Nanobody recognition of the ADP-ribose pyrophosphatase YjhB

A protein surface that mixes nonpolar side chains with charged ones poses a double problem: a binder has to cover the former without stranding the latter away from water. The site considered here, on the bacterial NUDIX-family ADP-ribose pyrophosphatase YjhB, is such a surface. Its strands present aromatic, aliphatic and polar residues, and the neighbouring helices add mostly acidic ones.

The target sequence is: MKKELHCAGLIVVKDRQLLLAFSNNKQAWYLPGGKVDAGETAVNGLQREVAEELNIHIPLEELQWYHHISAPAFGENGLQMQQDCFIHALTQTPVPSSEIGAVKYFSLADYQKEPQQVPGVLIAFEKLREDGLVD

The starting nanobody (VHH) is: QVQLQESGGGLVQAGGSLRLSCAASGFTVSDYAMGWYRQAPGKEREFVAWIFRAGATLYADSVKGRFTISRDNAKNTVYLQMNSLKPEDTAVYYCARLPGRDDGGERYWGQGTQVTVSS

Structure prediction before any mutation:
């Protein structure tokens, strides 16, 4: 049985494009967020990670559960990521911090040109396309 | 059982306004994220607006500033106020109850109400 990793992820869409954050450590674009710590709820973990990565504080009541993503954890052999995704109408400008080297809004077409494509991000694009939020 | 009943659609000239209503039964609207979608002929159903449990709202870029989603918890009803209507807004509008974490991903739809915007 694959070892499981519980994560939380942030969904922000602007002009039909998805906000992603570049991990300097993994050299790939991910949904903002990260691991949910022991004793932490997914929404609390997301708030903490977004503050660390993007220098923004999102009140918990503004984070709306959107979708659950199960995917192989990128760059971590033998791990299955279980990610609770929360959608938010972000009004603050994200500023990359910590291990995050950049932030960018992507279309799926532009994301598919990246050298590394994270499976969980591709699943997020599929769900958002089904919901009419991206192309 | 969950039921959603849309009303308020019709024919309107460009620049006009309509207010759609979605009466819900079988659940409490304030316990869920609720939304409006629309489908024009030959096109996929597309997102219009959501209202989250806590009251925050999200709009498609094409309707932002013109449409307002709201709810009346006492009447168990969700509304879509549509102002400055354009011919491109012509579609069948559907009310939806959005899935929560614990309900297996099920989205519930109303029957739809036709909105036609003439030039």
């Amino acid at each position: 049985m694959k070892k499981e990793l519980h994560c939380a992820g942030l969904i922000v869409v602007k002009d039909r494009q998805l906000l992603l954050a570049f991990s300097n450590n993994k050299q790939a674009w991910y949904l903002p967020g990260g691991k949910v710590d022991a004793g932490e709820t997914a929404v609390n973990g997301l708030q903490r990670e977004v503050a660390e990565e993007l220098n923004i504080h999102i009140p918990l009541e503004e984070l709306q559960w959107y979708h659950h993503i199960s995917a192989p954890a990128f760059g971590e052999n033998g791990l299955q990521m279980q990610q609770d995704c929360f959608i938010h109408a972000l009004t603050q400008t994200p500023v990359p911090s910590s291990e995050i080297g950049a932030v960018k809004y992507f279309s799926l077409a532009d994301y598919q040109k990246e050298p590394q494509q994270v499976p969980g991000v591709l699943i997020a694009f599929e769900k958002l396309r089904e919901d009419g939020l991206v192309d | 059982q969950v039921q959603l009943q849309e009303s308020g659609g019709g024919l309107v000239q460009a620049g006009g306004s309509l207010r759609l209503s979605c009466a819900a039964s079988g659940f409490t609207v304030s316990d869920y994220a609720m939304g409006w979608y629309r489908q024009a002929p030959g096109k996929e159903r597309e997102f219009v607006a959501w209202i989250f449990r806590a009251g925050a709202t999200l709009y498609a870029d094409s309707v932002k500033g013109r449409f307002t989603i709201s709810r009346d918890n006492a009447k168990n009803t969700v509304y879509l106020q549509m102002n400055s209507l354009k011919p491109e807004d012509t579609a069948v509008y559907y009310c939806a109850r959005l899935p929560g974490r614990d309900d297996g991903g099920e989205r519930y739809w109303g029957q739809g109400t036709q909105v036609t915007v003439s030039s």

Residues are numbered sequentially along each chain, not by an antibody scheme. Nothing here has been assayed; all structures and effects on binding are a model's predictions.

In the starting complex, the binder's Phe47, Trp50, Phe52 and Leu58 cover a patch that includes target Tyr66, Ile87, Ala89 and Leu133. From CDR3, Arg101 and Arg107 form salt bridges with target Asp84 and Asp131, respectively. Each step makes one substitution in the running best, initially this design.

The first step changes Leu58 to Val in CDR2, and the predicted consequence for complex formation is a loss. Leucine rests against target Ile87 and Ala89, whereas valine keeps only Ala89. The shorter side chain probably cannot span this nonpolar surface, and Leu58 stays.

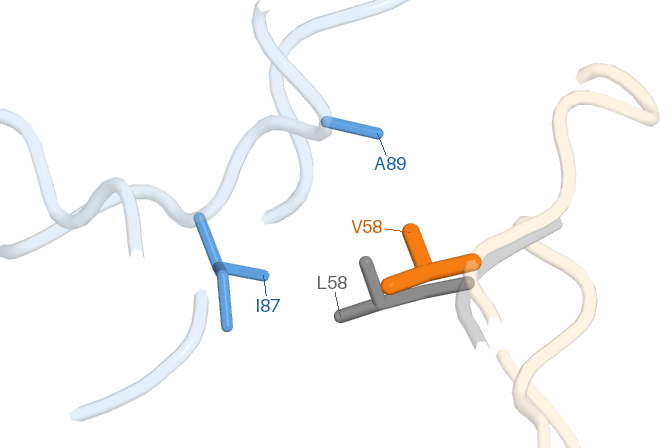
Leu58 to Val near target Ile87 and Ala89, with the old side chain in gray, the new one in orange and target residues in blue. These views use one predicted model apiece and draw its polar contacts as dashes; the discussion ignores those that don't recur across predictions.

With Arg101 to Ile in CDR3, the complex is expected to be less stable. Arginine lies against target Trp65 while pairing with Asp84. Isoleucine has no charge to offer that carboxylate, but the variant cannot be placed reliably, so its actual contacts are uncertain. Arg101 is retained.

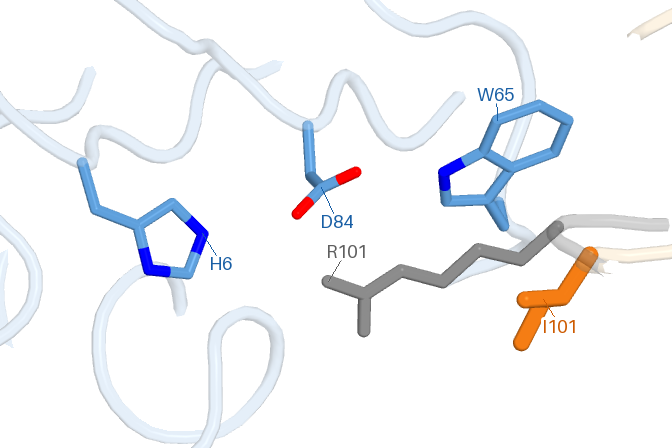
Arg101 to Ile, laid onto the earlier design's pose, with target His6, Trp65 and Asp84.

Changing Phe52 to Ser in CDR2 sharply reduces predicted binding relative to the running best. The phenyl ring sits against target Gln64 and Ile87, and without it the model finds no dependable arrangement. A small hydroxyl-bearing side chain presumably leaves that surface uncovered, and the substitution is discarded.

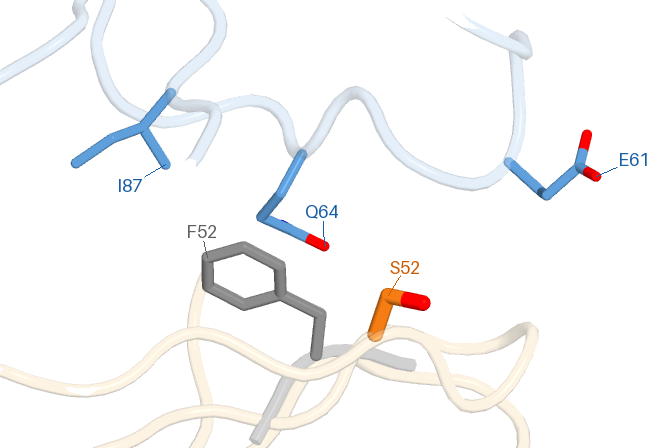
Phe52 to Ser, with target Glu61, Gln64 and Ile87.

For Phe52 to Gln, the computed consequence is a large loss of binding. Again, the ring's contacts with target Gln64 and Ile87 give way to an uncertain pose. Glutamine is longer than serine but flexible and polar, which suggests that reach alone cannot replace a broad hydrophobic face. Phe52 remains.

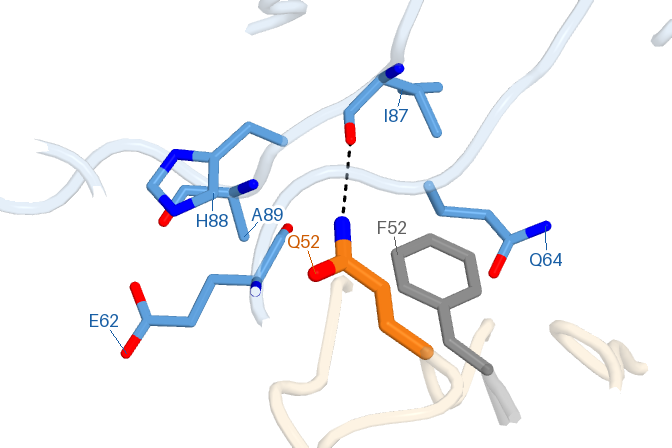
Phe52 to Gln, with target Glu62, Gln64, Ile87, His88 and Ala89.

When Ala33 is changed to Leu in CDR1, the modelled complex becomes more stable. Alanine only grazes target Gln64, whereas leucine settles against it. The binder also shifts: framework Tyr37 now meets target Asp131 and hydrogen-bonds to its backbone, binder Phe47 reaches target Gly132, and binder Phe52 leaves target Gln64. The benefit may come from filling a gap, from the repositioning, or from both. Leu33 is carried forward.

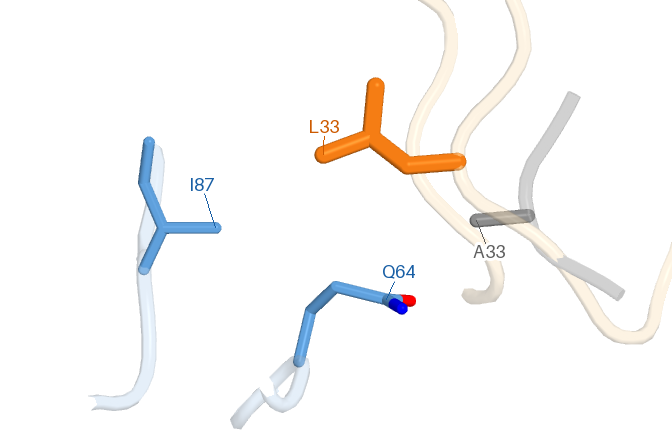
Ala33 to Leu, with target Gln64 and Ile87.

The next substitution, Arg53 to Lys in CDR2, improves predicted binding. Both residues lie against target Gln64 and hydrogen-bond to it through their own backbone. Lysine gives up arginine's hydrogen bond to the backbone of target Leu63, and the salt bridge between binder Arg101 and target Asp84 also disappears. These losses do not explain an improvement, but Lys53 joins Leu33 in the running best.

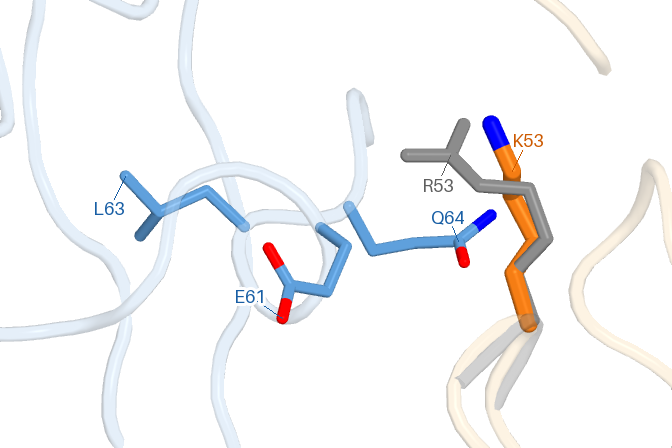
Arg53 to Lys, with target Glu61, Leu63 and Gln64.

The predicted consequence of Arg101 to Tyr is a loss in complex formation. In the running best, this CDR3 arginine contacts target Trp65 without its salt bridge, and tyrosine contacts Trp65 too. A positive charge can interact favorably with an indole ring or a nearby carboxylate, so its removal may be the cost. Arginine is kept.

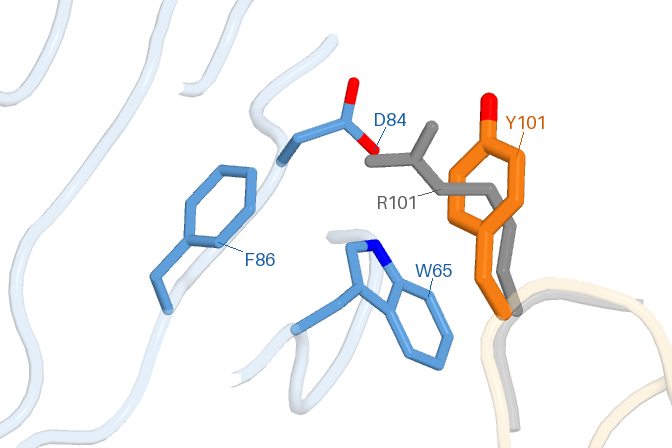
Arg101 to Tyr, with target Trp65, Asp84 and Phe86.

If the binder acquires Lys53 to Thr, the complex is predicted to be about as stable as before. Threonine preserves the packing and backbone hydrogen bond with target Gln64 and adds a side-chain hydrogen bond to it, while binder Arg101 regains target Asp84. Exposed polar groups must shed water to pair up, which may be why these additions bring no clear advantage. Lys53 stays.

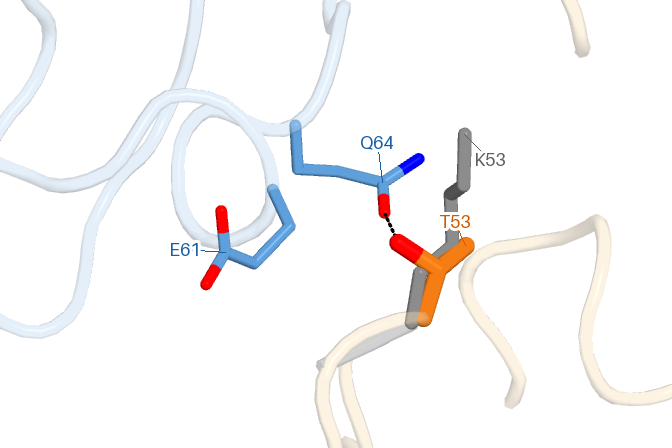
Lys53 to Thr, with target Glu61 and Gln64.

Relative to the running best, Arg101 to Ser reduces computed binding. Serine still touches target Trp65, so the identity of the partner does not account for the difference. A short, neutral side chain plausibly offers the indole less surface and less electrostatic attraction, and the variant is set aside.

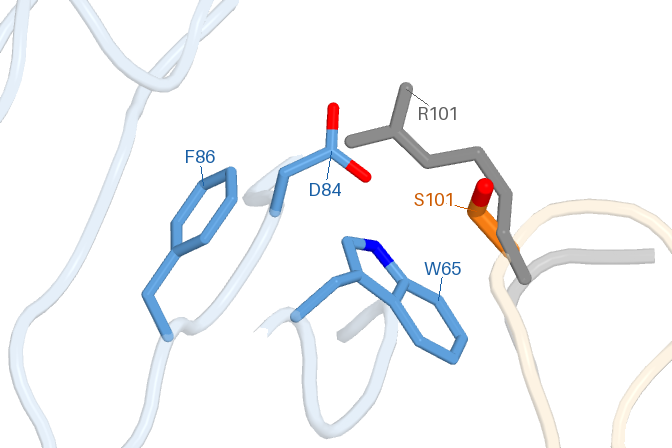
Arg101 to Ser, with target Trp65, Asp84 and Phe86.

At the adjacent CDR3 position, Gly100 to Met brings a large predicted loss. Glycine only brushes target Trp65, and methionine, for all its length, makes just glancing contact with Gln64 and Trp65. Binder Arg101 recovers its salt bridge with target Asp84, but binder Lys53 loses its backbone hydrogen bond to target Gln64. The added bulk may disturb the neighbouring fit, or the loop may need glycine's conformational freedom. Gly100 is retained.

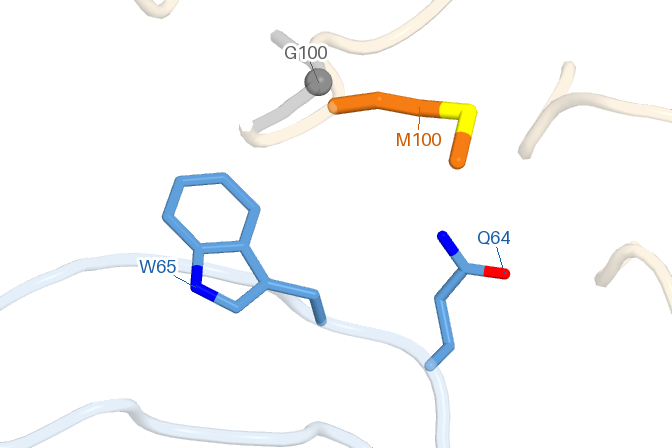
Gly100 to Met, with target Gln64 and Trp65.

With Arg101 to Trp, the modelled complex is less stable. The new indole lies against target Trp65, as arginine does, and gains no further partner. Since even this large ring falls short, size seems insufficient to reproduce what arginine supplies. The running best is unchanged.

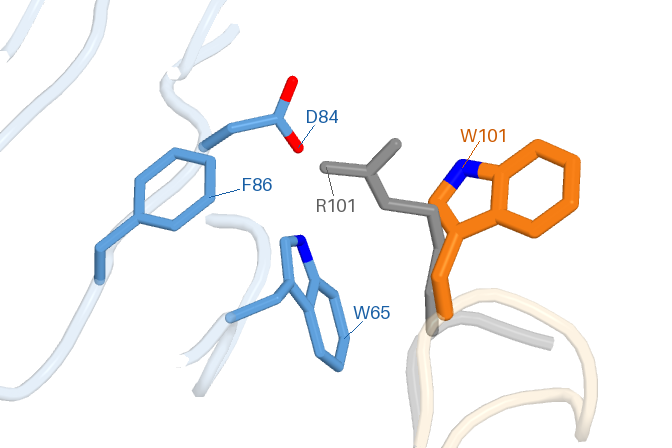
Arg101 to Trp, with target Trp65, Asp84 and Phe86.

In CDR2, Ala54 to Leu lowers predicted affinity. Alanine sits against target Glu62; leucine extends to Glu61 as well, and binder Arg101 again pairs with target Asp84. The extra contact places a hydrophobic group beside carboxylates, where it may hinder their hydration with little in return. Ala54 stays.

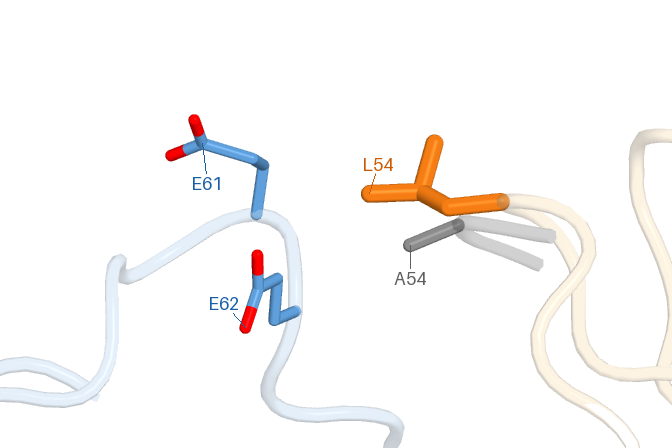
Ala54 to Leu, with target Glu61 and Glu62.

Leu33 to Phe in CDR1 makes no appreciable difference to predicted complex formation. Either side chain rests on target Gln64, but contacts elsewhere are traded. Binder Tyr37 hydrogen-bonds to the side chain of target Asp131 instead of its backbone, and binder Ala54 and Arg101 pick up target Glu61 and Asp84, respectively. Meanwhile, binder Phe47 parts from target Gly132, and binder Phe52 from target His88. These changes appear to cancel, and Leu33 is kept.

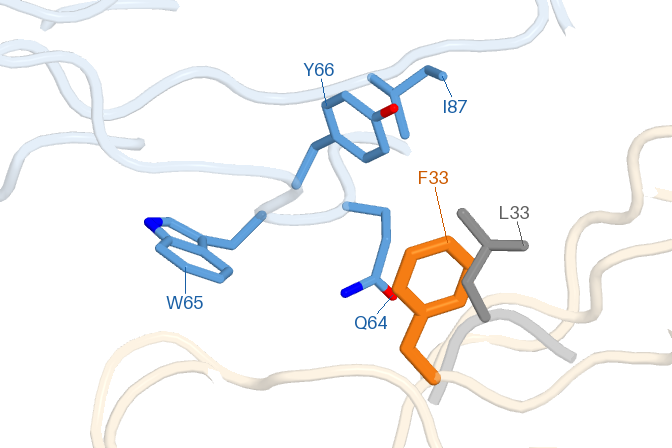
Leu33 to Phe, with target Gln64, Trp65, Tyr66 and Ile87.

Given Phe52 to Asn, the complex is expected to be far less stable. In the running best the ring covers target Ile87, His88 and Ala89, whereas the asparagine variant has no trustworthy placement. Together with serine and glutamine, this points to a need for a large nonpolar group here, so Phe52 remains.

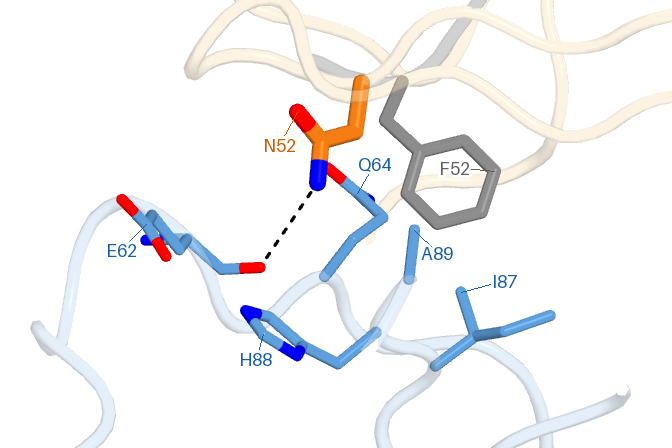
Phe52 to Asn, with target Glu62, Gln64, Ile87, His88 and Ala89.

The Arg101 to Asn variant has weaker predicted binding than the running best. Contact with target Trp65 persists, but a short neutral amide apparently cannot stand in for the long, charged arginine, even though both can donate hydrogen bonds. The substitution is not adopted.

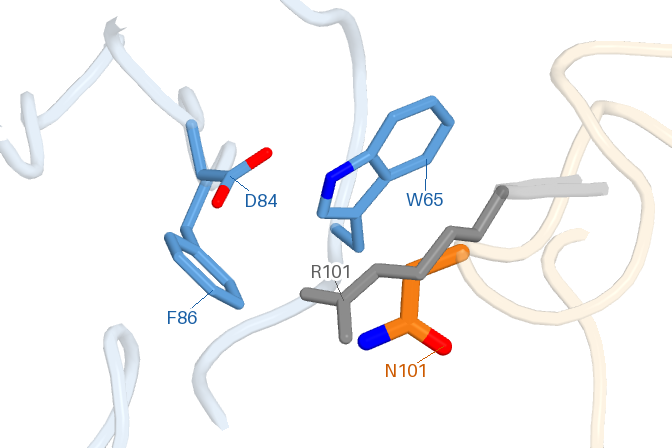
Arg101 to Asn, with target Trp65, Asp84 and Phe86.

For Arg107 to Lys in CDR3, the computed consequence is a gain in binding. Arginine forms salt bridges with Glu130 and Asp131 on a target helix, close to the like charge of target Lys127. Lysine keeps the Asp131 pairing, loses Glu130 and remains near Lys127. Elsewhere, framework Asp61 is no longer close to target Asp15, and relief of that repulsion may outweigh the lost bridge. Lys107 is carried forward.

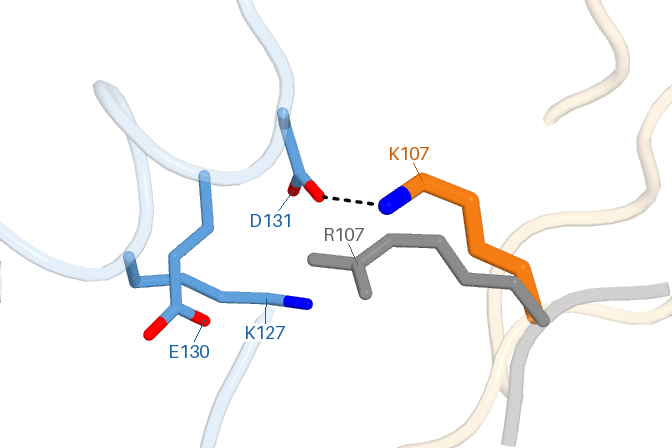
Arg107 to Lys, with target Lys127, Glu130 and Asp131.

With Lys53 to Glu, the predicted complex is far less stable. Glutamate keeps the packing and backbone hydrogen bond with target Gln64 and adds a side-chain hydrogen bond, just as threonine does. Charge is therefore the likelier cause, since the new carboxylate lies in a loop that faces target Glu61 and Glu62. Binder Asp61 also returns to the vicinity of target Asp15. Lys53 is retained.

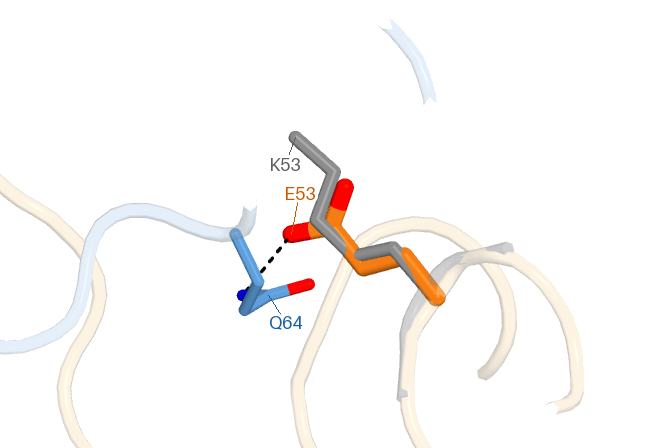
Lys53 to Glu, with target Gln64.

The best design overall combines Ala33 to Leu, Arg53 to Lys and Arg107 to Lys. It is predicted to bind far better than the starting nanobody, and its interface is modelled with confidence.

Its sequence is: QVQLQESGGGLVQAGGSLRLSCAASGFTVSDYLMGWYRQAPGKEREFVAWIFKAGATLYADSVKGRFTISRDNAKNTVYLQMNSLKPEDTAVYYCARLPGRDDGGEKYWGQGTQVTVSS

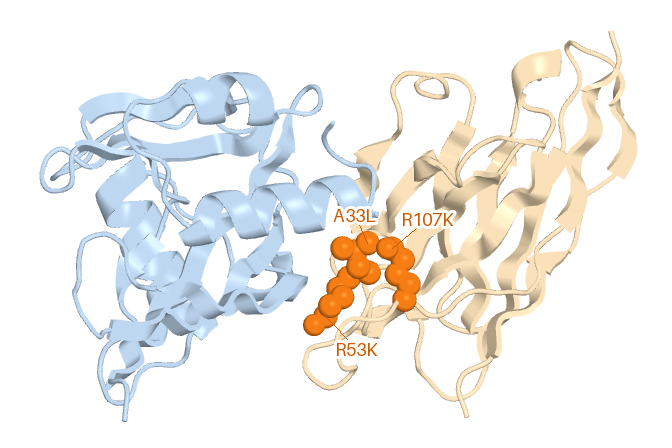
The whole final complex, with the target in pale blue, the binder in pale orange and the side chains that differ from the start as orange spheres.

Against this site, the predictions favor a hydrophobic centre on the binder. Phe52 covers target Gln64, Ile87, His88 and Ala89, and every polar replacement tried carries a large predicted cost. Leucine is preferred to valine at binder position 58, while position 33 suits a substantial nonpolar side chain, leucine or phenylalanine, against target Gln64. Binder Tyr37, Phe47, Trp50 and Leu98 extend the interface over target Tyr66, Ile87 and Asp131 to Leu133, although no substitution tests their importance.

Around that centre, the predictions favor particular basic residues. Binder position 101, beside target Trp65, prefers arginine to every alternative tried, and position 107, paired with target Asp131, prefers lysine to arginine. Position 53 accepts lysine or threonine, with its backbone hydrogen-bonded to target Gln64. The changes to avoid in the binder are a polar residue at 52, a negative charge at 53, the loss of arginine at 101, and added bulk at Ala54 or Gly100.